Designing a minibinder against a TonB-dependent receptor

The target is a TonB-dependent receptor from Bacteroidia, or possibly one domain of it. Its binding site is made mostly of loops, with a few strand residues.

Target sequence: MRTFLIATIAMMLTISASATEKEKNTTVSESESSSVMVISGTITDSLTGEPLAGVEVQIEGAGVKSYTNFDGNFTFKDLTPGEYKLVTSYISYDKATEPLILNERETKVKIELENSK

Starting binder, a helical protein of 78 residues: PSERARRRLKRMLERLKDEAKKKGDEELAKALEDFLKKYFGEPPSEANKEAAREMYRKIKDYGNEGVARMFYRFFFEQ

The two are predicted to dock like this:
């Protein structure tokens, strides 16, 4: 006869104990020191090997853009670890998508663009 | 500005001119052609700031941010 009272109370407490304790934040809860990662790279013409100036490089899904200098070099700073896609846009050239994984302080990439003929 | 930067800007402007022609923007194409002939020809001459500012505005209105940035750096950030 004693089992009926205990079972009912335990059920109510279990539901309360499953409180909305926010368990897992996104990657944002990681150390802020990891936000100092850098992507750098060079963009060249695939046929001639000449550096391409003024190429827009955008991180896909973010509003962050960088443009190559007169030496064809670009940089993204203050990045967190993760998977990234770089999308290039340049006049008279095909767009290129460059997937990469940031797990080191600096990641260097070479991108070769094909002229849109 | 270095000779390398000048050469690369010239090529960028030539590509922009060709794209403008393809899209039927004859006004921009002509403006770029005249600018290239006057300031990037043989012998080259220096564009005055007013001419460069006018060309910069046309490039911005066309909407190619990469070309606009490199143009601005070449003429106004030296």
């Amino acid at each position: 006869m004693r089992t009926f009272l205990i079972a009912t109370i335990a059920m109510m407490l279990t539901i309360s104990a499953s409180a909305t304790e926010k368990e897992k934040n996104t990657t944002v809860s990681e150390s802020e020191s990891s936000s100092v990662m850098v992507i750098s790279g060079t963009i060249t013409d695939s046929l001639t090997g000449e550096p391409l100036a003024g190429v827009e490089v955008q991180i896909e899904g973010a509003g962050v853009k960088s443009y190559t200098n007169f030496d064809g070099n670009f940089t993204f700073k203050d990045l967190t670890p993760g998977e990234y896609k770089l999308v290039t846009s340049y006049i008279s050239y095909d767009k290129a998508t460059e997937p990469l994984i940031l797990n080191e302080r600096e990641t260097k990439v070479k991108i070769e663009l094909e002229n849109s003929k | 500005p270095s000779e390398r930067a000048r050469r690369r800007l010239k090529r960028m402007l030539e590509r922009l001119k060709d794209e403008a022609k393809k899209k039927g923007d004859e006004e921009l194409a002509k403006a770029l052609e005249d600018f290239l002939k006057k300031y990037f020809g043989e012998p080259p001459s220096e564009a005055n700031k007013e001419a460069a500012r006018e060309m910069y505005r046309k490039i911005k209105d066309y909407g190619n941010e990469g070309v606009a940035r490199m143009f601005y750096r070449f003429f106004f950030e030296q």

The site offers nonpolar surface at target A53, Y67, F70 and I91, and negative charge at target E50 and D71. The binder meets it with helices 1 and 4. All structures and outcomes here are model predictions, and none comes from an experiment. Each mutant is made from, and compared with, the reference, meaning the best design so far. Residues belong to the binder unless marked as the target's.

1. The mutant R15T, N64S, E65Q ranks lower than the starting design. On helix 1, R15 lies against target I91 and Y93 and hydrogen-bonds to the latter, whereas the short threonine only grazes target I91 and S92. Positions 64 and 65 keep their contacts, so lost reach at 15 is a plausible cause.

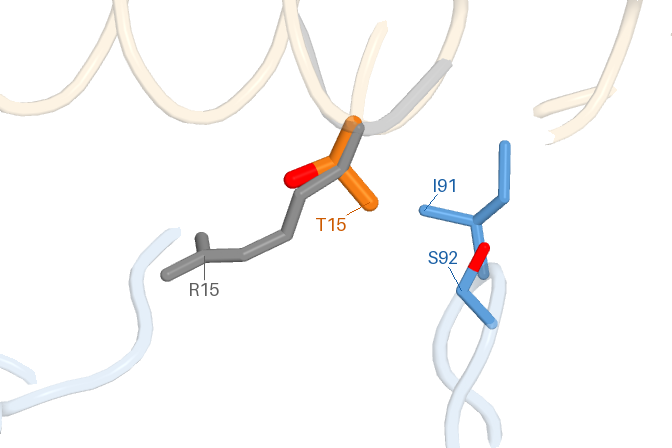
R15T near target I91 and S92, with the old binder laid onto the new pose (old side chain gray, new one orange, target residues blue). Each close-up shows one of several predicted models, with close polar atoms joined by dashes; some don't hold up in repeat predictions, and the text doesn't count them.

2. R8K with R11E is predicted to bind more weakly. Lysine stays against target F70, but its hydrogen bond moves from that residue's backbone to the backbone of target P51, and the salt bridge to target D71 disappears. E11 also brings negative charge close to target E50. Both changes probably suit this acidic patch poorly.

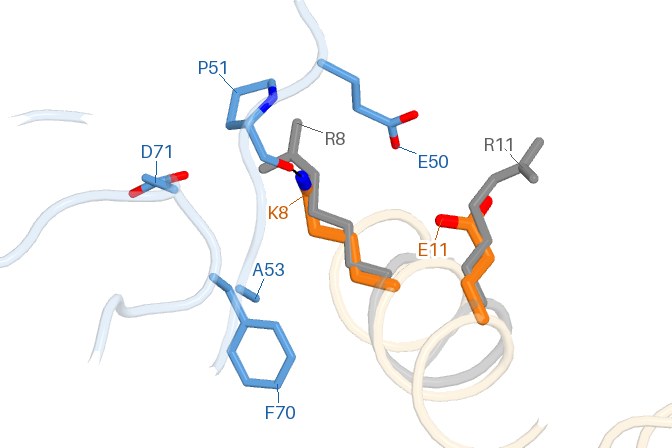
R8K and R11E with target E50, P51, F70 and D71.

3. With N64A and R69L, the modelled interface improves, and this mutant becomes the reference. Loop residue 64 gives up a faint contact with target I91, while on helix 4 leucine takes arginine's place against target Y67. A nonpolar side chain may suit that ring better, though the two mutations cannot be judged separately.

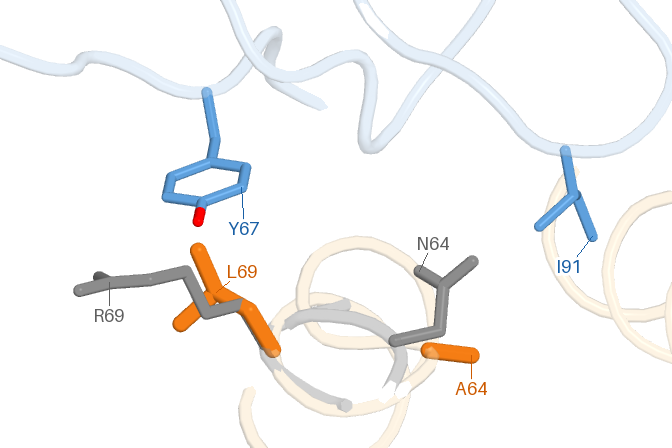
R69L and N64A with target Y67 and I91.

4. R8V with F71H ranks higher, and both are carried forward. Valine keeps the contact with target F70 but gives up arginine's hydrogen bond to its backbone and the salt bridge to target D71. R4 now bonds to that backbone instead, and E19 gains a hydrogen bond to target S92, which may compensate. H71, like F71, has no lasting contact with the target.

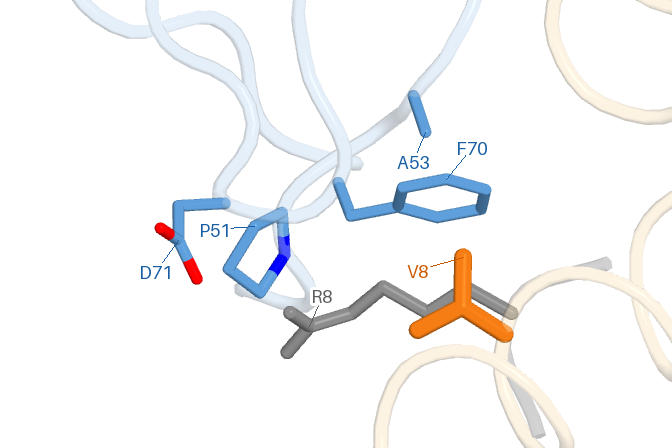
R8V with target P51, A53, F70 and D71.

5. The pair L9Y and G66S is predicted to be very harmful. Y9 settles against target F70, and S66 meets target G54 and Y67, hydrogen-bonding to the backbone of the former. R4 loses its bond to the backbone of target F70. The contacts mostly grow and do not explain the result, although the larger side chains may crowd the interface.

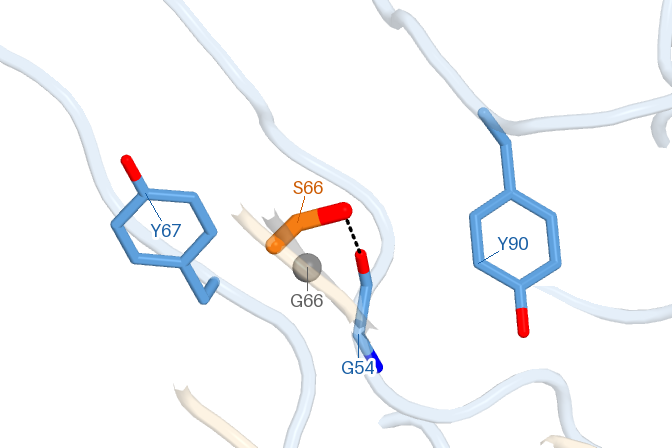
G66S with target G54, Y67 and Y90.

6. L9I with G66Q ranks far lower. In the reference, L9 lightly touches target F70, and G66 lies close to target G54 and Y67. The mutant cannot be placed reliably on the target, so its contacts are unknown. Helix 4 may need the clearance that glycine provides.

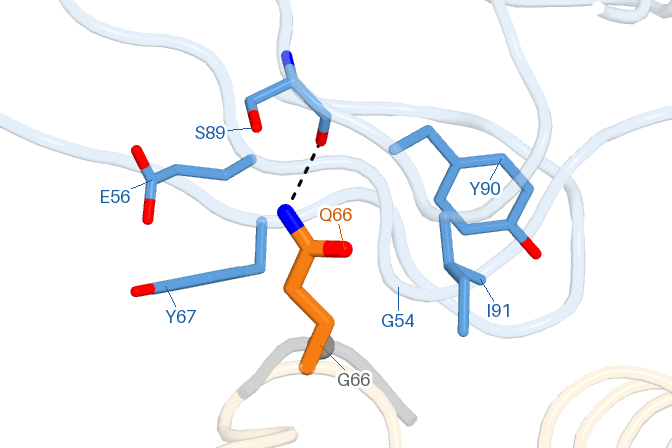
G66Q with target G54, E56, Y67 and Y90.

7. On introducing E19R and A64L, the modelled interface deteriorates sharply. R19 still rests on target I91 but loses glutamate's hydrogen bond to target S92, and L64 now presses on target I91 too. An acid that can accept a bond from the serine may matter more here than extra nonpolar contact.

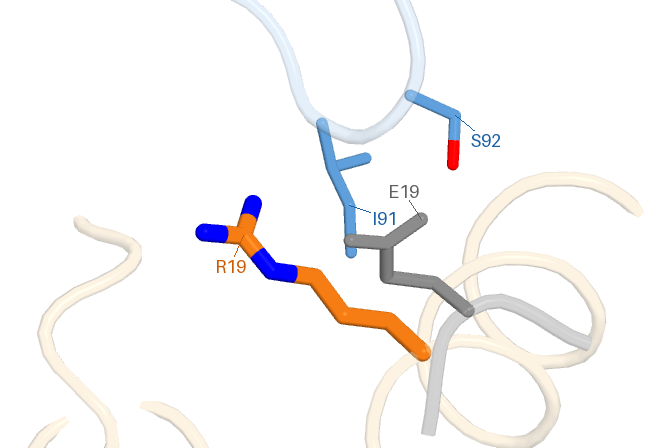
E19R with target I91 and S92.

8. The mutant R11V, E65Q, F74Q is predicted to bind far more weakly, and no dependable binding arrangement emerges. In the reference, R11 forms a salt bridge with target E50, which valine cannot make, while E65 and F74 only brush target Y67 and F70, respectively. The lost charge pair is one possible cause.

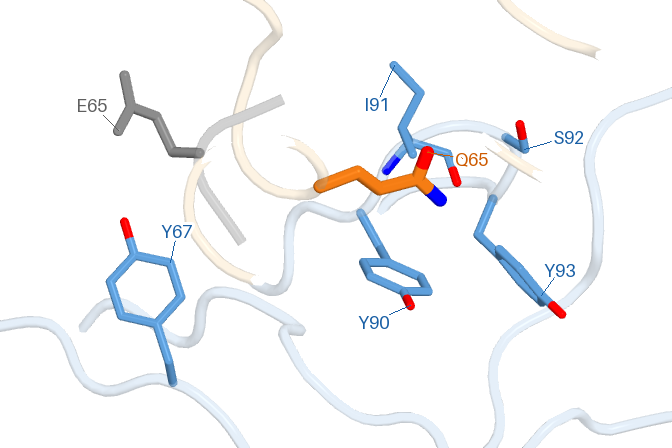
E65Q, with the mutant laid onto the earlier design's pose, near target Y67, Y90 and I91.

9. R15S with L69P ranks far lower, and its position on the target is uncertain. Serine replaces an arginine that skims target L52, Y90 and Y93, and proline replaces the leucine against target Y67. Proline lacks the backbone NH used in helical hydrogen bonds, so it may distort helix 4.

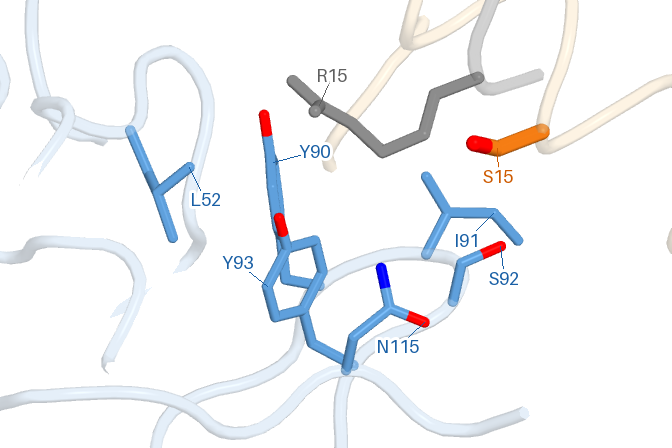
R15S with target L52, Y90 and Y93.

10. Together, E19D and L69R are predicted to be harmless but no real help, so the reference stays. The shorter aspartate keeps the hydrogen bond to target S92 while losing the packing against target I91. R69 lies on target Y67 as leucine does, and R73 gains contact with target F70. Both positions seem to tolerate these exchanges, unless opposing effects cancel.

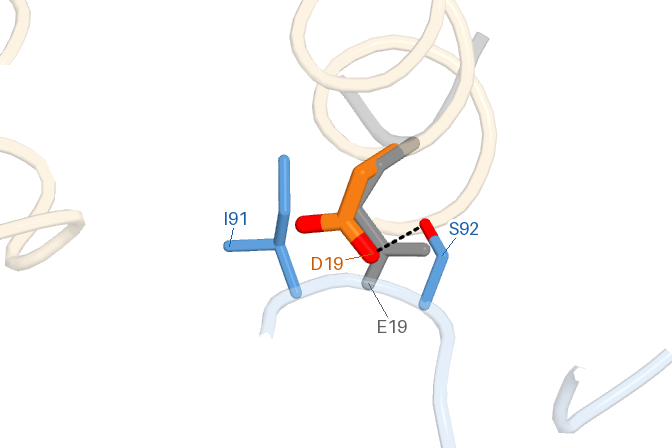
E19D with target I91 and S92.

11. E65P with M70L is predicted to bind more weakly. P65 makes fuller contact with target Y67, and L70 touches the same target residues as methionine: A53, G54, N69 and F70. The contacts offer no explanation, though branched leucine may fit less well than flexible methionine.

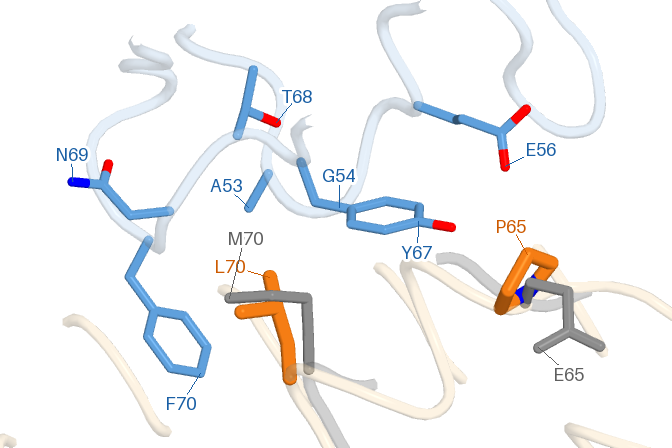
M70L and E65P with target A53, G54, Y67, N69 and F70.

12. With V8N and K22R, the modelled interface deteriorates greatly. N8 exchanges valine's packing on target F70 for a hydrogen bond to its backbone. Residue 22 shifts its glancing contact from target K117 to target S92, and E19 loses its bond to that serine. Either loss could contribute.

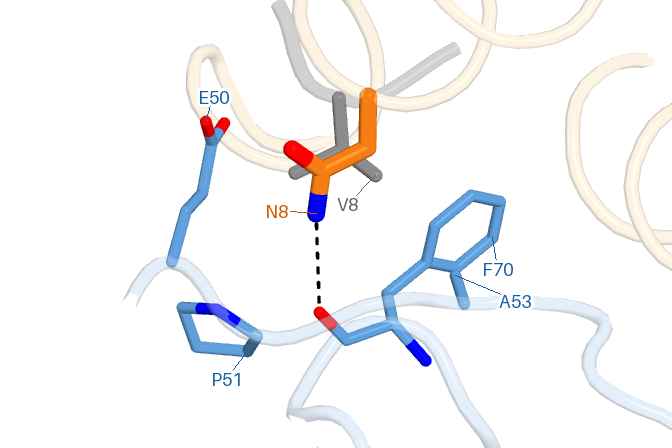
V8N with target E50, P51, A53 and F70.

13. The mutant A64I, G66A ranks far lower and yields no trustworthy placement. Both mutations enlarge small residues that just reach the target, A64 at target I91 and G66 at target G54 and Y67. This again suggests limited room around the start of helix 4.

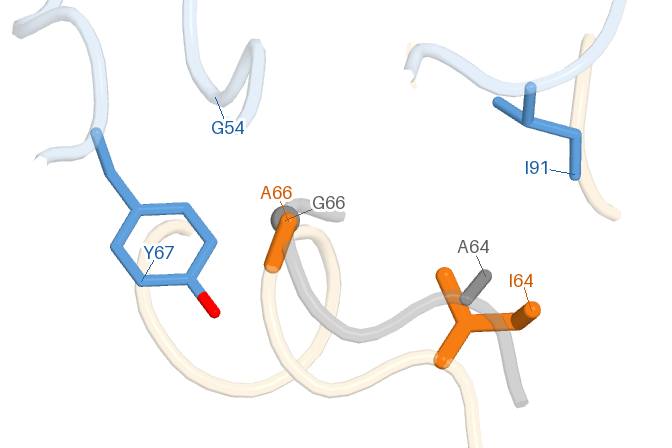
G66A and A64I with target G54, Y67 and I91.

14. Combining Y39H with M70L is predicted to be harmful. Position 39, on helix 2, has no regular target contact before or after, and L70 again keeps methionine's partners. Since M70L also appears in mutant 11, a preference for methionine is a reasonable inference, although neither mutant isolates it.

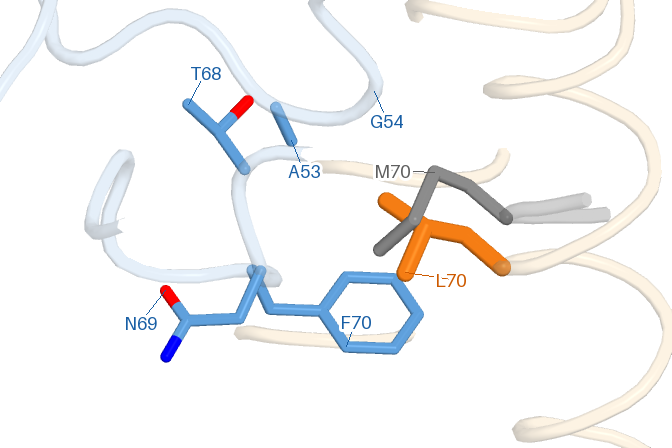
M70L with target A53, G54, N69 and F70.

15. R4Q with V8F is predicted to bind much more weakly. F8 spreads across target E50, P51 and F70, but Q4 loses arginine's salt bridge to target D71 and its hydrogen bond to the backbone of target F70. The ring may fail to repay those polar losses, or may itself be too bulky.

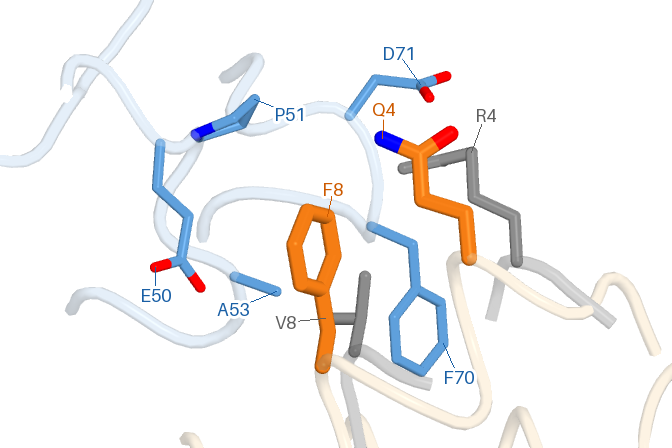
V8F and R4Q with target E50, P51, F70 and D71.

16. The mutant L9I, R15Q, F74W ranks far lower. Residues 9 and 74 only graze target F70 before and after, and Q15, like arginine, stays in loose contact around target Y90 and Y93. These small differences do not account for so large a drop.

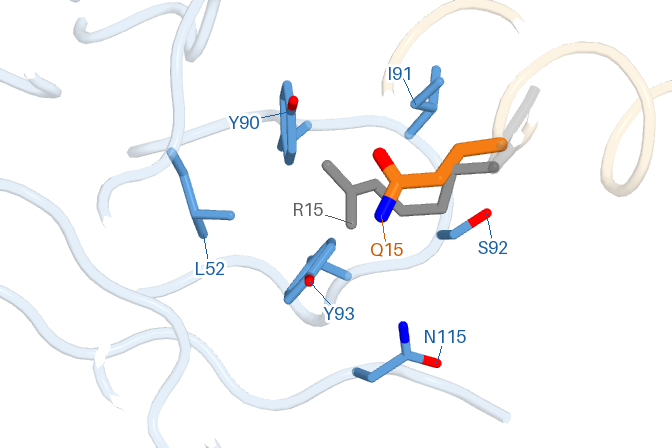
R15Q with target L52, Y90, I91, S92 and Y93.

17. The mutant V8N, E19D, F74W is predicted to bind more tightly and becomes the reference. N8 now both rests against target F70 and hydrogen-bonds to its backbone, while W74 and L9 close in on the same residue. D19 keeps glutamate's contacts with target I91 and S92. In exchange, R4 loses its backbone bond and M70 withdraws from target A53 and G54. Fuller enclosure of target F70 may explain the gain. Each mutation has appeared in a mutant that brings no improvement, so the accompanying changes evidently matter.

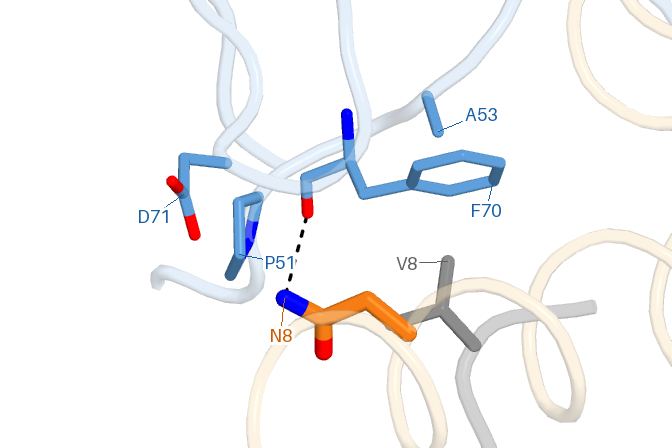
V8N with target P51, A53, F70 and D71.

Mutant 17 is the best design overall. It ranks far higher than the start, has a confidently predicted interface, and differs from the start by R8N, E19D, N64A, R69L, F71H and F74W.

Final binder: PSERARRNLKRMLERLKDDAKKKGDEELAKALEDFLKKYFGEPPSEANKEAAREMYRKIKDYGAEGVALMHYRWFFEQ

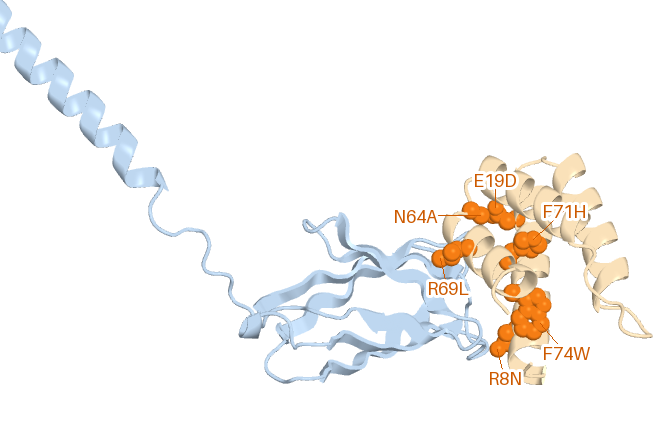
The final complex, with the target pale blue, the binder pale orange and the side chains that differ from the start as orange spheres.

The predictions favor a binder that surrounds target F70, using small A5, nonpolar L9 and M70, aromatic W74, and an N8 that both packs and bonds to the backbone. Nonpolar side chains extend this patch, with M12 on target A53, L16 on target I91 and L69 on target Y67, where arginine also seems acceptable. The favored polar contacts come from arginines at 11 and 15, paired with target E50, and an acid at 19, bonded to target S92.

Because every mutant carries several mutations, the warnings are inferences. The predictions argue against replacing G66, putting bulky residues at 64, placing proline in helix 4 or exchanging M70 for leucine. They also disfavor replacing L9, removing the arginines at 4, 11 or 15, and reversing the charge at 11 or 19.